# Substitutions in a nanobody against a Bradyrhizobium TonB family protein

The target was a TonB family protein from Bradyrhizobium, possibly a single domain of it.

Target sequence: MSSFQGQMRRAVESALIYPASARATGQHGRARVTFDYLDGRVSGISLSQSSGSSVLDQAALATIRSAHYPPPPPEMSHRTLHLSIFVEFKGGT

Starting nanobody: EVQLVESGGGLVEAGGSLRLSCVASGLTFSDYDMAWFRQVPGQEREFVSHISTDGTSTYYADSVKGRFTISRDNAKNAMYLQMNELKPDDTAVYYCAARDPDGLFVDSPESMKFWGQGTQVTVSS

The site combined the target's N-terminal helix (F4, Q5, M8, R9), nearby M1 and M76, and strands carrying R32, T34, S48, Q49 and L81 to F86. Numbering runs sequentially along each chain, without an antibody scheme. All structures and binding outcomes here were computed rather than measured. Each step modified the parent, the best design up to that point.

## Step 1: D33Y/L104I

Introducing D33Y/L104I was predicted to lower binding. In the parent, CDR1 D33 formed a salt bridge with target R32, while CDR3 L104 lay against target F4, Q5, M8 and L83 and paired its backbone with S84. The variant had no reliable pose. Losing the charge or branching the side chain nearer the backbone could each have been responsible.

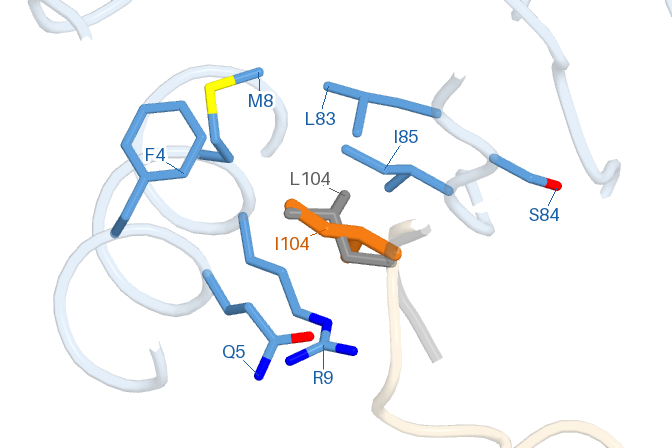
L104I near target M8, L83 and S84, with the old side chain gray, the new one orange and target residues blue. Each close-up shows one of several predicted models, with close polar atoms joined by dashes; the text goes by what most predictions agree on, which may be fewer bonds.

## Step 2: D54H/L104H

The complex bearing D54H/L104H was computed to be far looser than the parent's. CDR2 D54 had only grazed target S48, whereas L104 was central. A polar ring may have suited the leucine's greasy surroundings poorly, though the pose was too uncertain to tell.

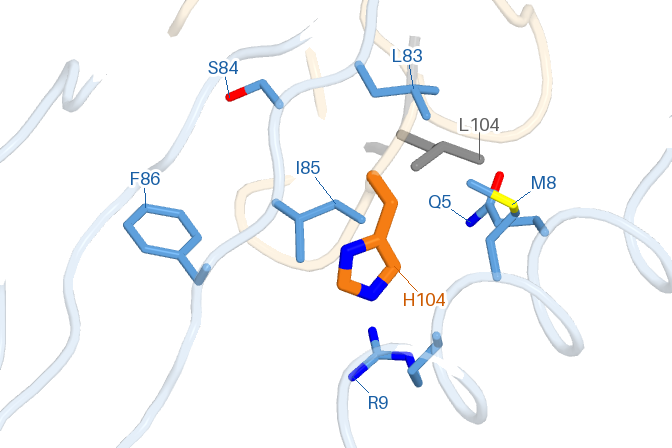
L104H near target M8, L83 and I85.

## Step 3: G103L/V106F

With G103L/V106F, predicted binding was much poorer. CDR3 G103 had skimmed target R9, R32 and S84, and V106 had rested on H82 and L83, pairing its backbone with H82. No dependable pose emerged; the added bulk may have obstructed that pairing.

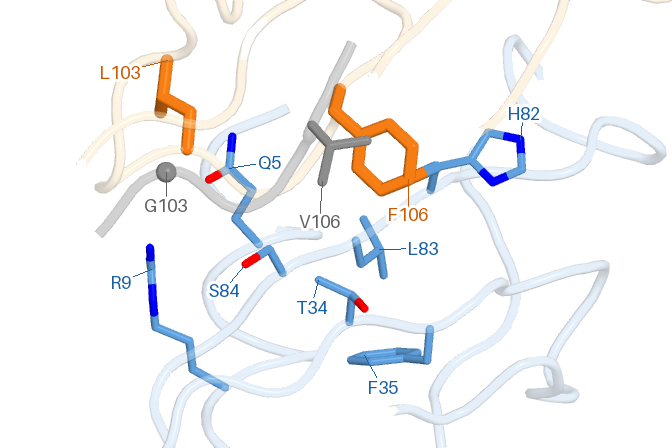
G103L/V106F near target R9, H82 and L83.

## Step 4: P101E/L104Y

P101E/L104Y lowered predicted binding. The backbone of CDR3 P101 had hydrogen-bonded to target R32. Glutamate might have complemented that arginine, but the variant could not be placed with confidence, leaving both its role and the tyrosine's unresolved.

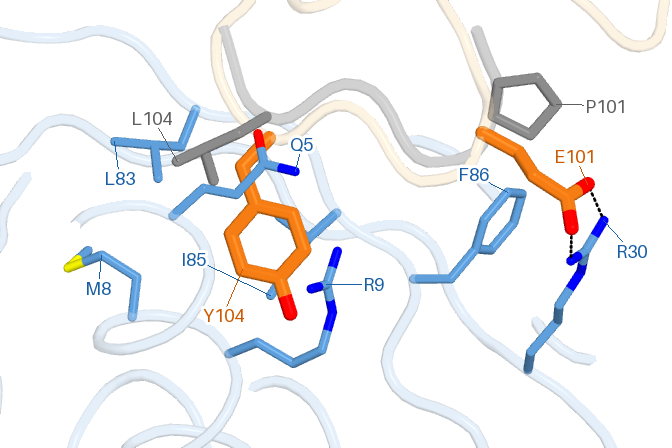
P101E/L104Y near target M8, R30 and F86.

## Step 5: P101L/E110K

The modelled complex with P101L/E110K was about as tight as the parent's. L101 kept the bond to target R32, which needed only backbone. CDR3 K110 gave up the glutamate's contact with target M1, and binder L104 left F4, apparently at little net cost. The parent was retained.

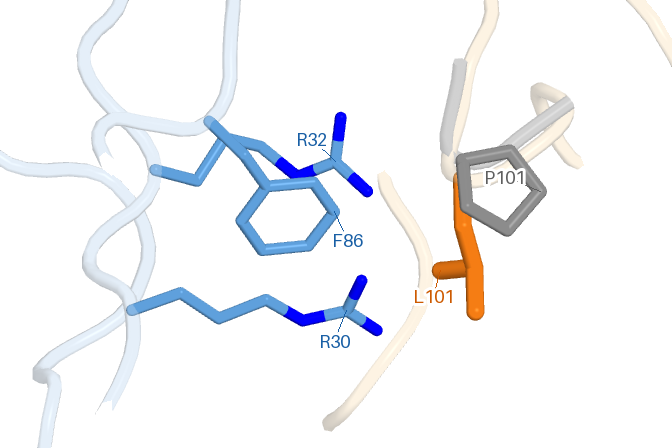
P101L near target R30, R32 and F86.

## Step 6: R99M/S108Y

With R99M/S108Y, expected binding was far better, and this became the parent. CDR3 R99 had hydrogen-bonded to target S84 but sat close to the like-charged R32. Methionine lay against S84 without that charge. Y108 reached target M76, where serine had made no lasting contact.

Binder D31 also gained a salt bridge to target R30 and a hydrogen bond to Q49, and D33 bonded to S84, although a few nonpolar contacts lapsed. Relieved repulsion and new aromatic packing were both plausible causes.

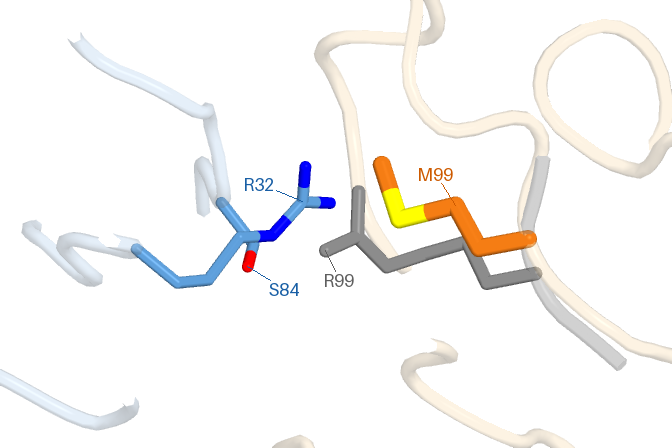
R99M near target R32 and S84.

## Step 7: S52R/L104Q

Introducing S52R/L104Q sharply lowered predicted binding and left no trustworthy pose. CDR2 S52 had brushed target T34 and S48. Arginine may have crowded that spot, or glutamine may have been too polar to replace leucine against target M8 and L83.

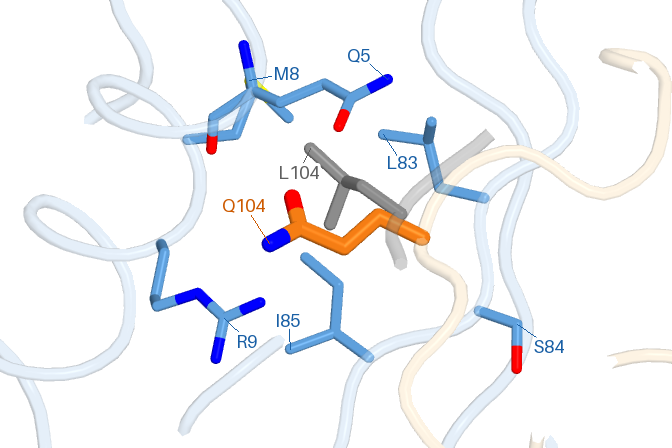
L104Q near target Q5, M8 and L83.

## Step 8: D54S/G103S

The complex bearing D54S/G103S was predicted to be looser. S54 traded packing for a hydrogen bond to the target S48 backbone, and S103 added one to Q5 while keeping glycine's backbone bond to R9. However, binder T53 shifted its bonding from target S48 to Q49, and D31 lost Q49. The new bonds seemed to come at the expense of existing ones.

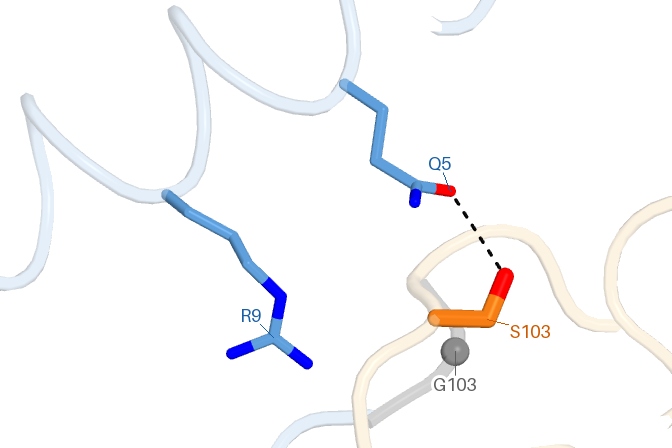
G103S near target Q5 and R9.

## Step 9: L104M/D107E

With L104M/D107E, predicted binding was better, and both were carried forward. M104 kept leucine's contacts and extended to target R9 and I85, as a flexible, unbranched chain could. CDR3 E107 leaned on target H82 and hydrogen-bonded to it, where the shorter aspartate had hardly reached. Either gain may have offset the losses, which included binder D31's salt bridge to target R30.

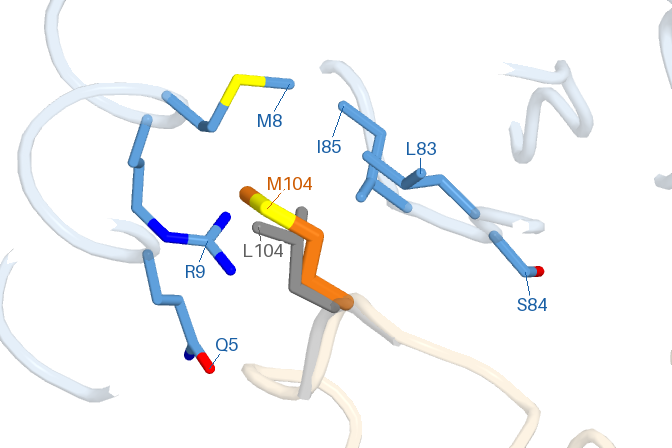
L104M near target M8, R9, L83 and I85.

## Step 10: S57G/Y108R

S57G/Y108R reduced computed binding. Glycine removed CDR2 S57's hydrogen bond and packing with target T34. R108 still touched target M1 but lost M76, a nonpolar partner probably better served by tyrosine. CDR1 also lost bonds to target Q49 and S84, and new contacts around S48 apparently did not compensate.

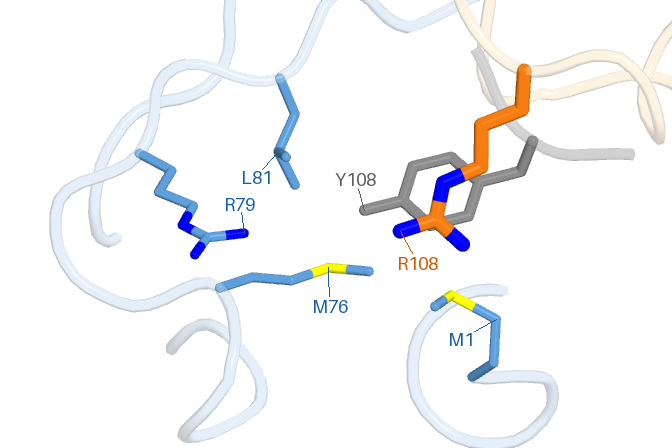
Y108R near target M1, M76 and R79.

## Step 11: M99S/M104F

The modelled complex with M99S/M104F was far looser. S99 lost the packing against target S84 and only grazed R32. F104 touched the same residues as methionine, so its contacts did not explain the drop. A gap at binder position 99 or a poorly fitting ring could have contributed.

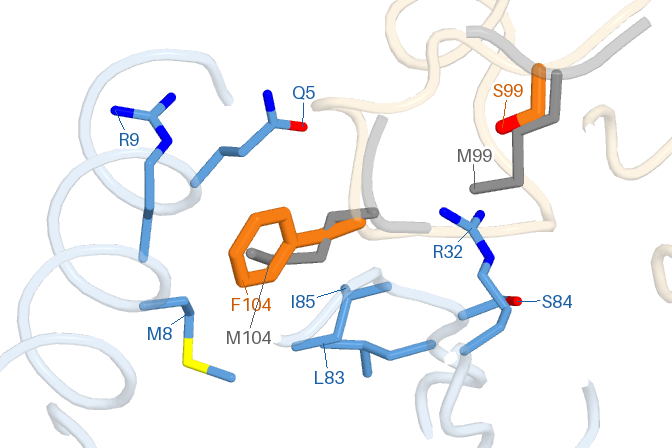
M99S/M104F near target M8, R32 and S84.

## Step 12: Y59V/M104D

With Y59V/M104D, expected binding was much poorer. CDR2 V59 still met target H82, as tyrosine had. D104 gained a salt bridge to target R9 and a hydrogen bond to Q5, but left M8 and L83. Those polar gains probably could not repay the lost hydrophobic contact and the cost of desolvating a carboxylate.

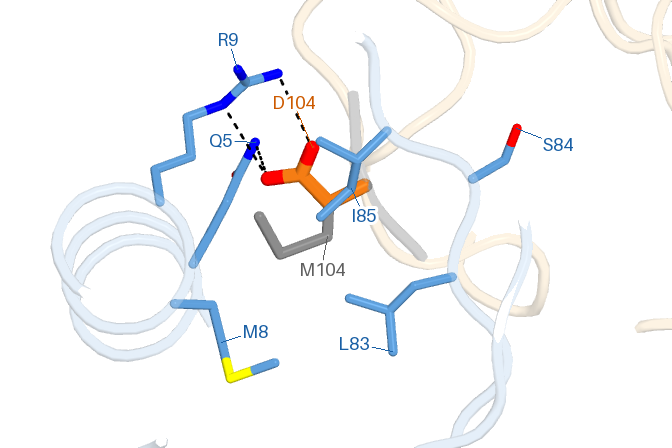
M104D near target Q5, M8, R9 and L83.

## Step 13: P101S/M104L

Introducing P101S/M104L lowered predicted binding. S101 stayed against target F86, as proline had, while L104 lost methionine's contact with R9. This was consistent with methionine's reach being useful, although losing proline's rigidity might also have mattered.

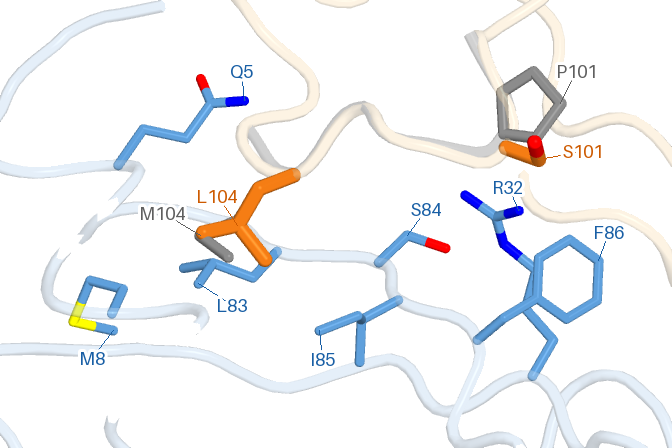
P101S/M104L near target M8, I85 and F86.

## Step 14: S57Q/M104E

The complex bearing S57Q/M104E was computed to be much looser. Q57 touched target T34 without serine's hydrogen bond. E104, like aspartate before it, formed a salt bridge to target R9 and abandoned M8 and L83, again suggesting that this position needed a hydrophobic side chain.

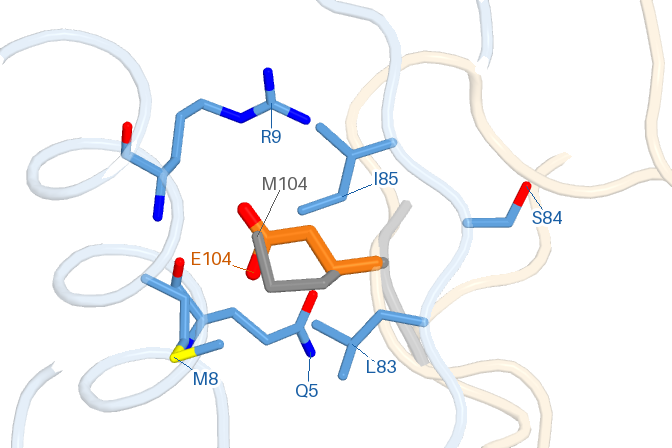
M104E near target M8, R9 and L83.

## Step 15: S52D/M99N

With S52D/M99N, predicted binding was far poorer. Neither new residue held a stable target contact, so M99's packing against target S84 disappeared. Binder D33 also lost its bond to S84 and its packing against R32. Together with M99S, this suggested that methionine supported that region better than short polar residues did.

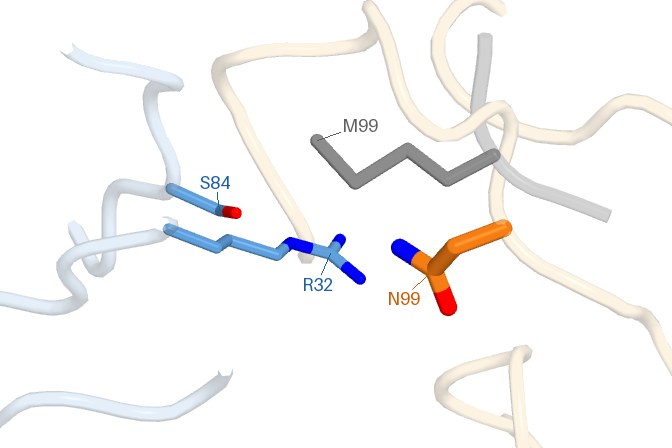
M99N near target R32 and S84.

## Step 16: S30R/K113G

S30R/K113G raised predicted binding and became the parent. In CDR1, arginine only skimmed target Q49, as serine had, and CDR3 position 113 made no sustained contact before or after. Binder D33 even lost some packing against target R32. The contacts did not explain the improvement.

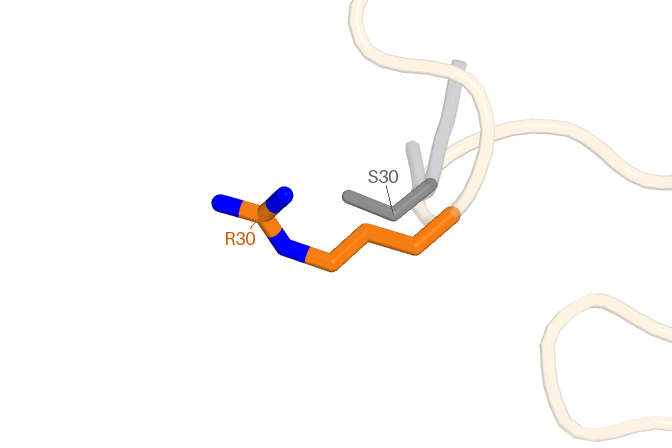
S30R, with no target residue close enough to be drawn.

## Step 17: D33V/F105M

The modelled complex with D33V/F105M was far looser. V33 touched target S48 but forfeited the R32 salt bridge and S84 hydrogen bond. CDR3 M105 kept target M1, L81 and L83 and gained M76, but lost the ring's contacts with F4 and Q5. Either loss could have been costly.

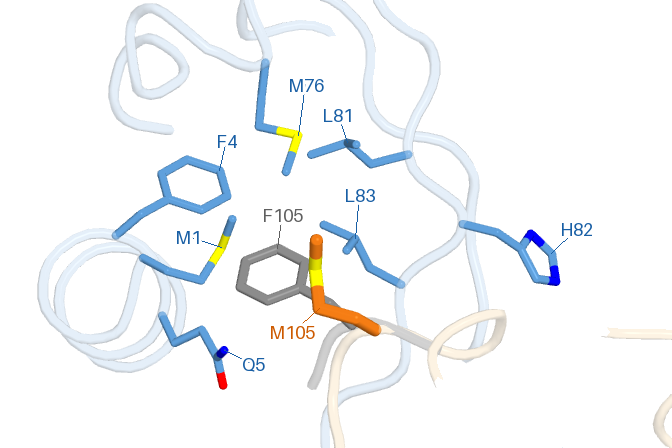
F105M near target M1, F4, M76 and L83.

## Step 18: S52G/Y59F

With S52G/Y59F, expected binding was poorer. F59 stayed on target H82, while G52 lost serine's light contacts with T34 and S48. Binder D54 and S57 also let go of those two residues, suggesting that CDR2 had shifted.

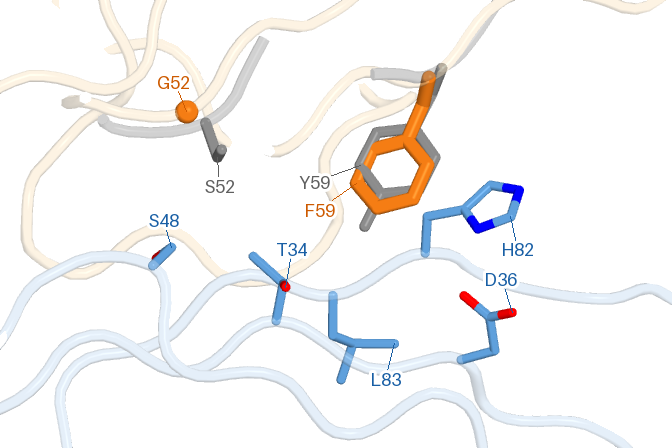
S52G/Y59F near target T34, S48 and H82.

## The resulting design

The best design carried S30R/R99M/L104M/D107E/S108Y/K113G. It was predicted to bind far better than the starting nanobody, with a confidently modelled interface.

Final sequence: EVQLVESGGGLVEAGGSLRLSCVASGLTFRDYDMAWFRQVPGQEREFVSHISTDGTSTYYADSVKGRFTISRDNAKNAMYLQMNELKPDDTAVYYCAAMDPDGMFVEYPESMGFWGQGTQVTVSS

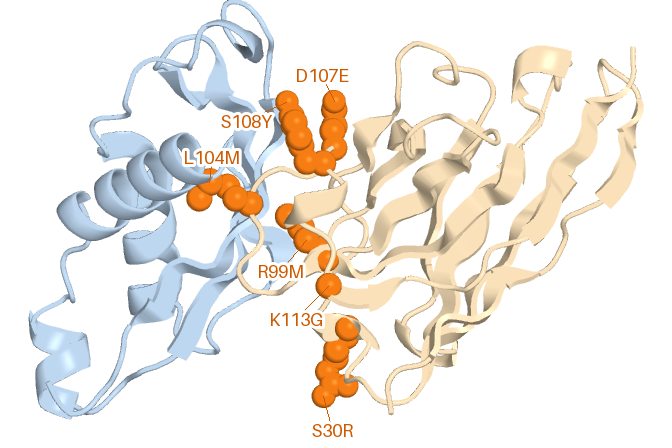
The whole final complex, with the target pale blue, the binder pale orange and side chains differing from the start as orange spheres.

## What this target wants from a binder

Because substitutions came in pairs, preferences at single positions remained inferences. The predictions favored a CDR3 whose backbone paired with target S84 and H82 through positions 104 and 106, with hydrophobic side chains alongside: flexible methionine at 104 against target M8, L83 and I85, phenylalanine at 105 against F4 and L81, and tyrosine at 108 against M1 and M76.

Around target R32 and S84, they favored aspartate at binder 33 and a long, uncharged side chain at 99. Binder D31, T53 and S57 supplied hydrogen bonds to target Q49, S48 and T34, and glutamate at 107 reached H82.

The predictions disfavored designs with polar, acidic or aromatic residues at binder 104, even when a salt bridge to target R9 formed. They also went against those that removed the charge at 33, put short polar residues at 99, enlarged G103, or replaced the serines at 52 and 57.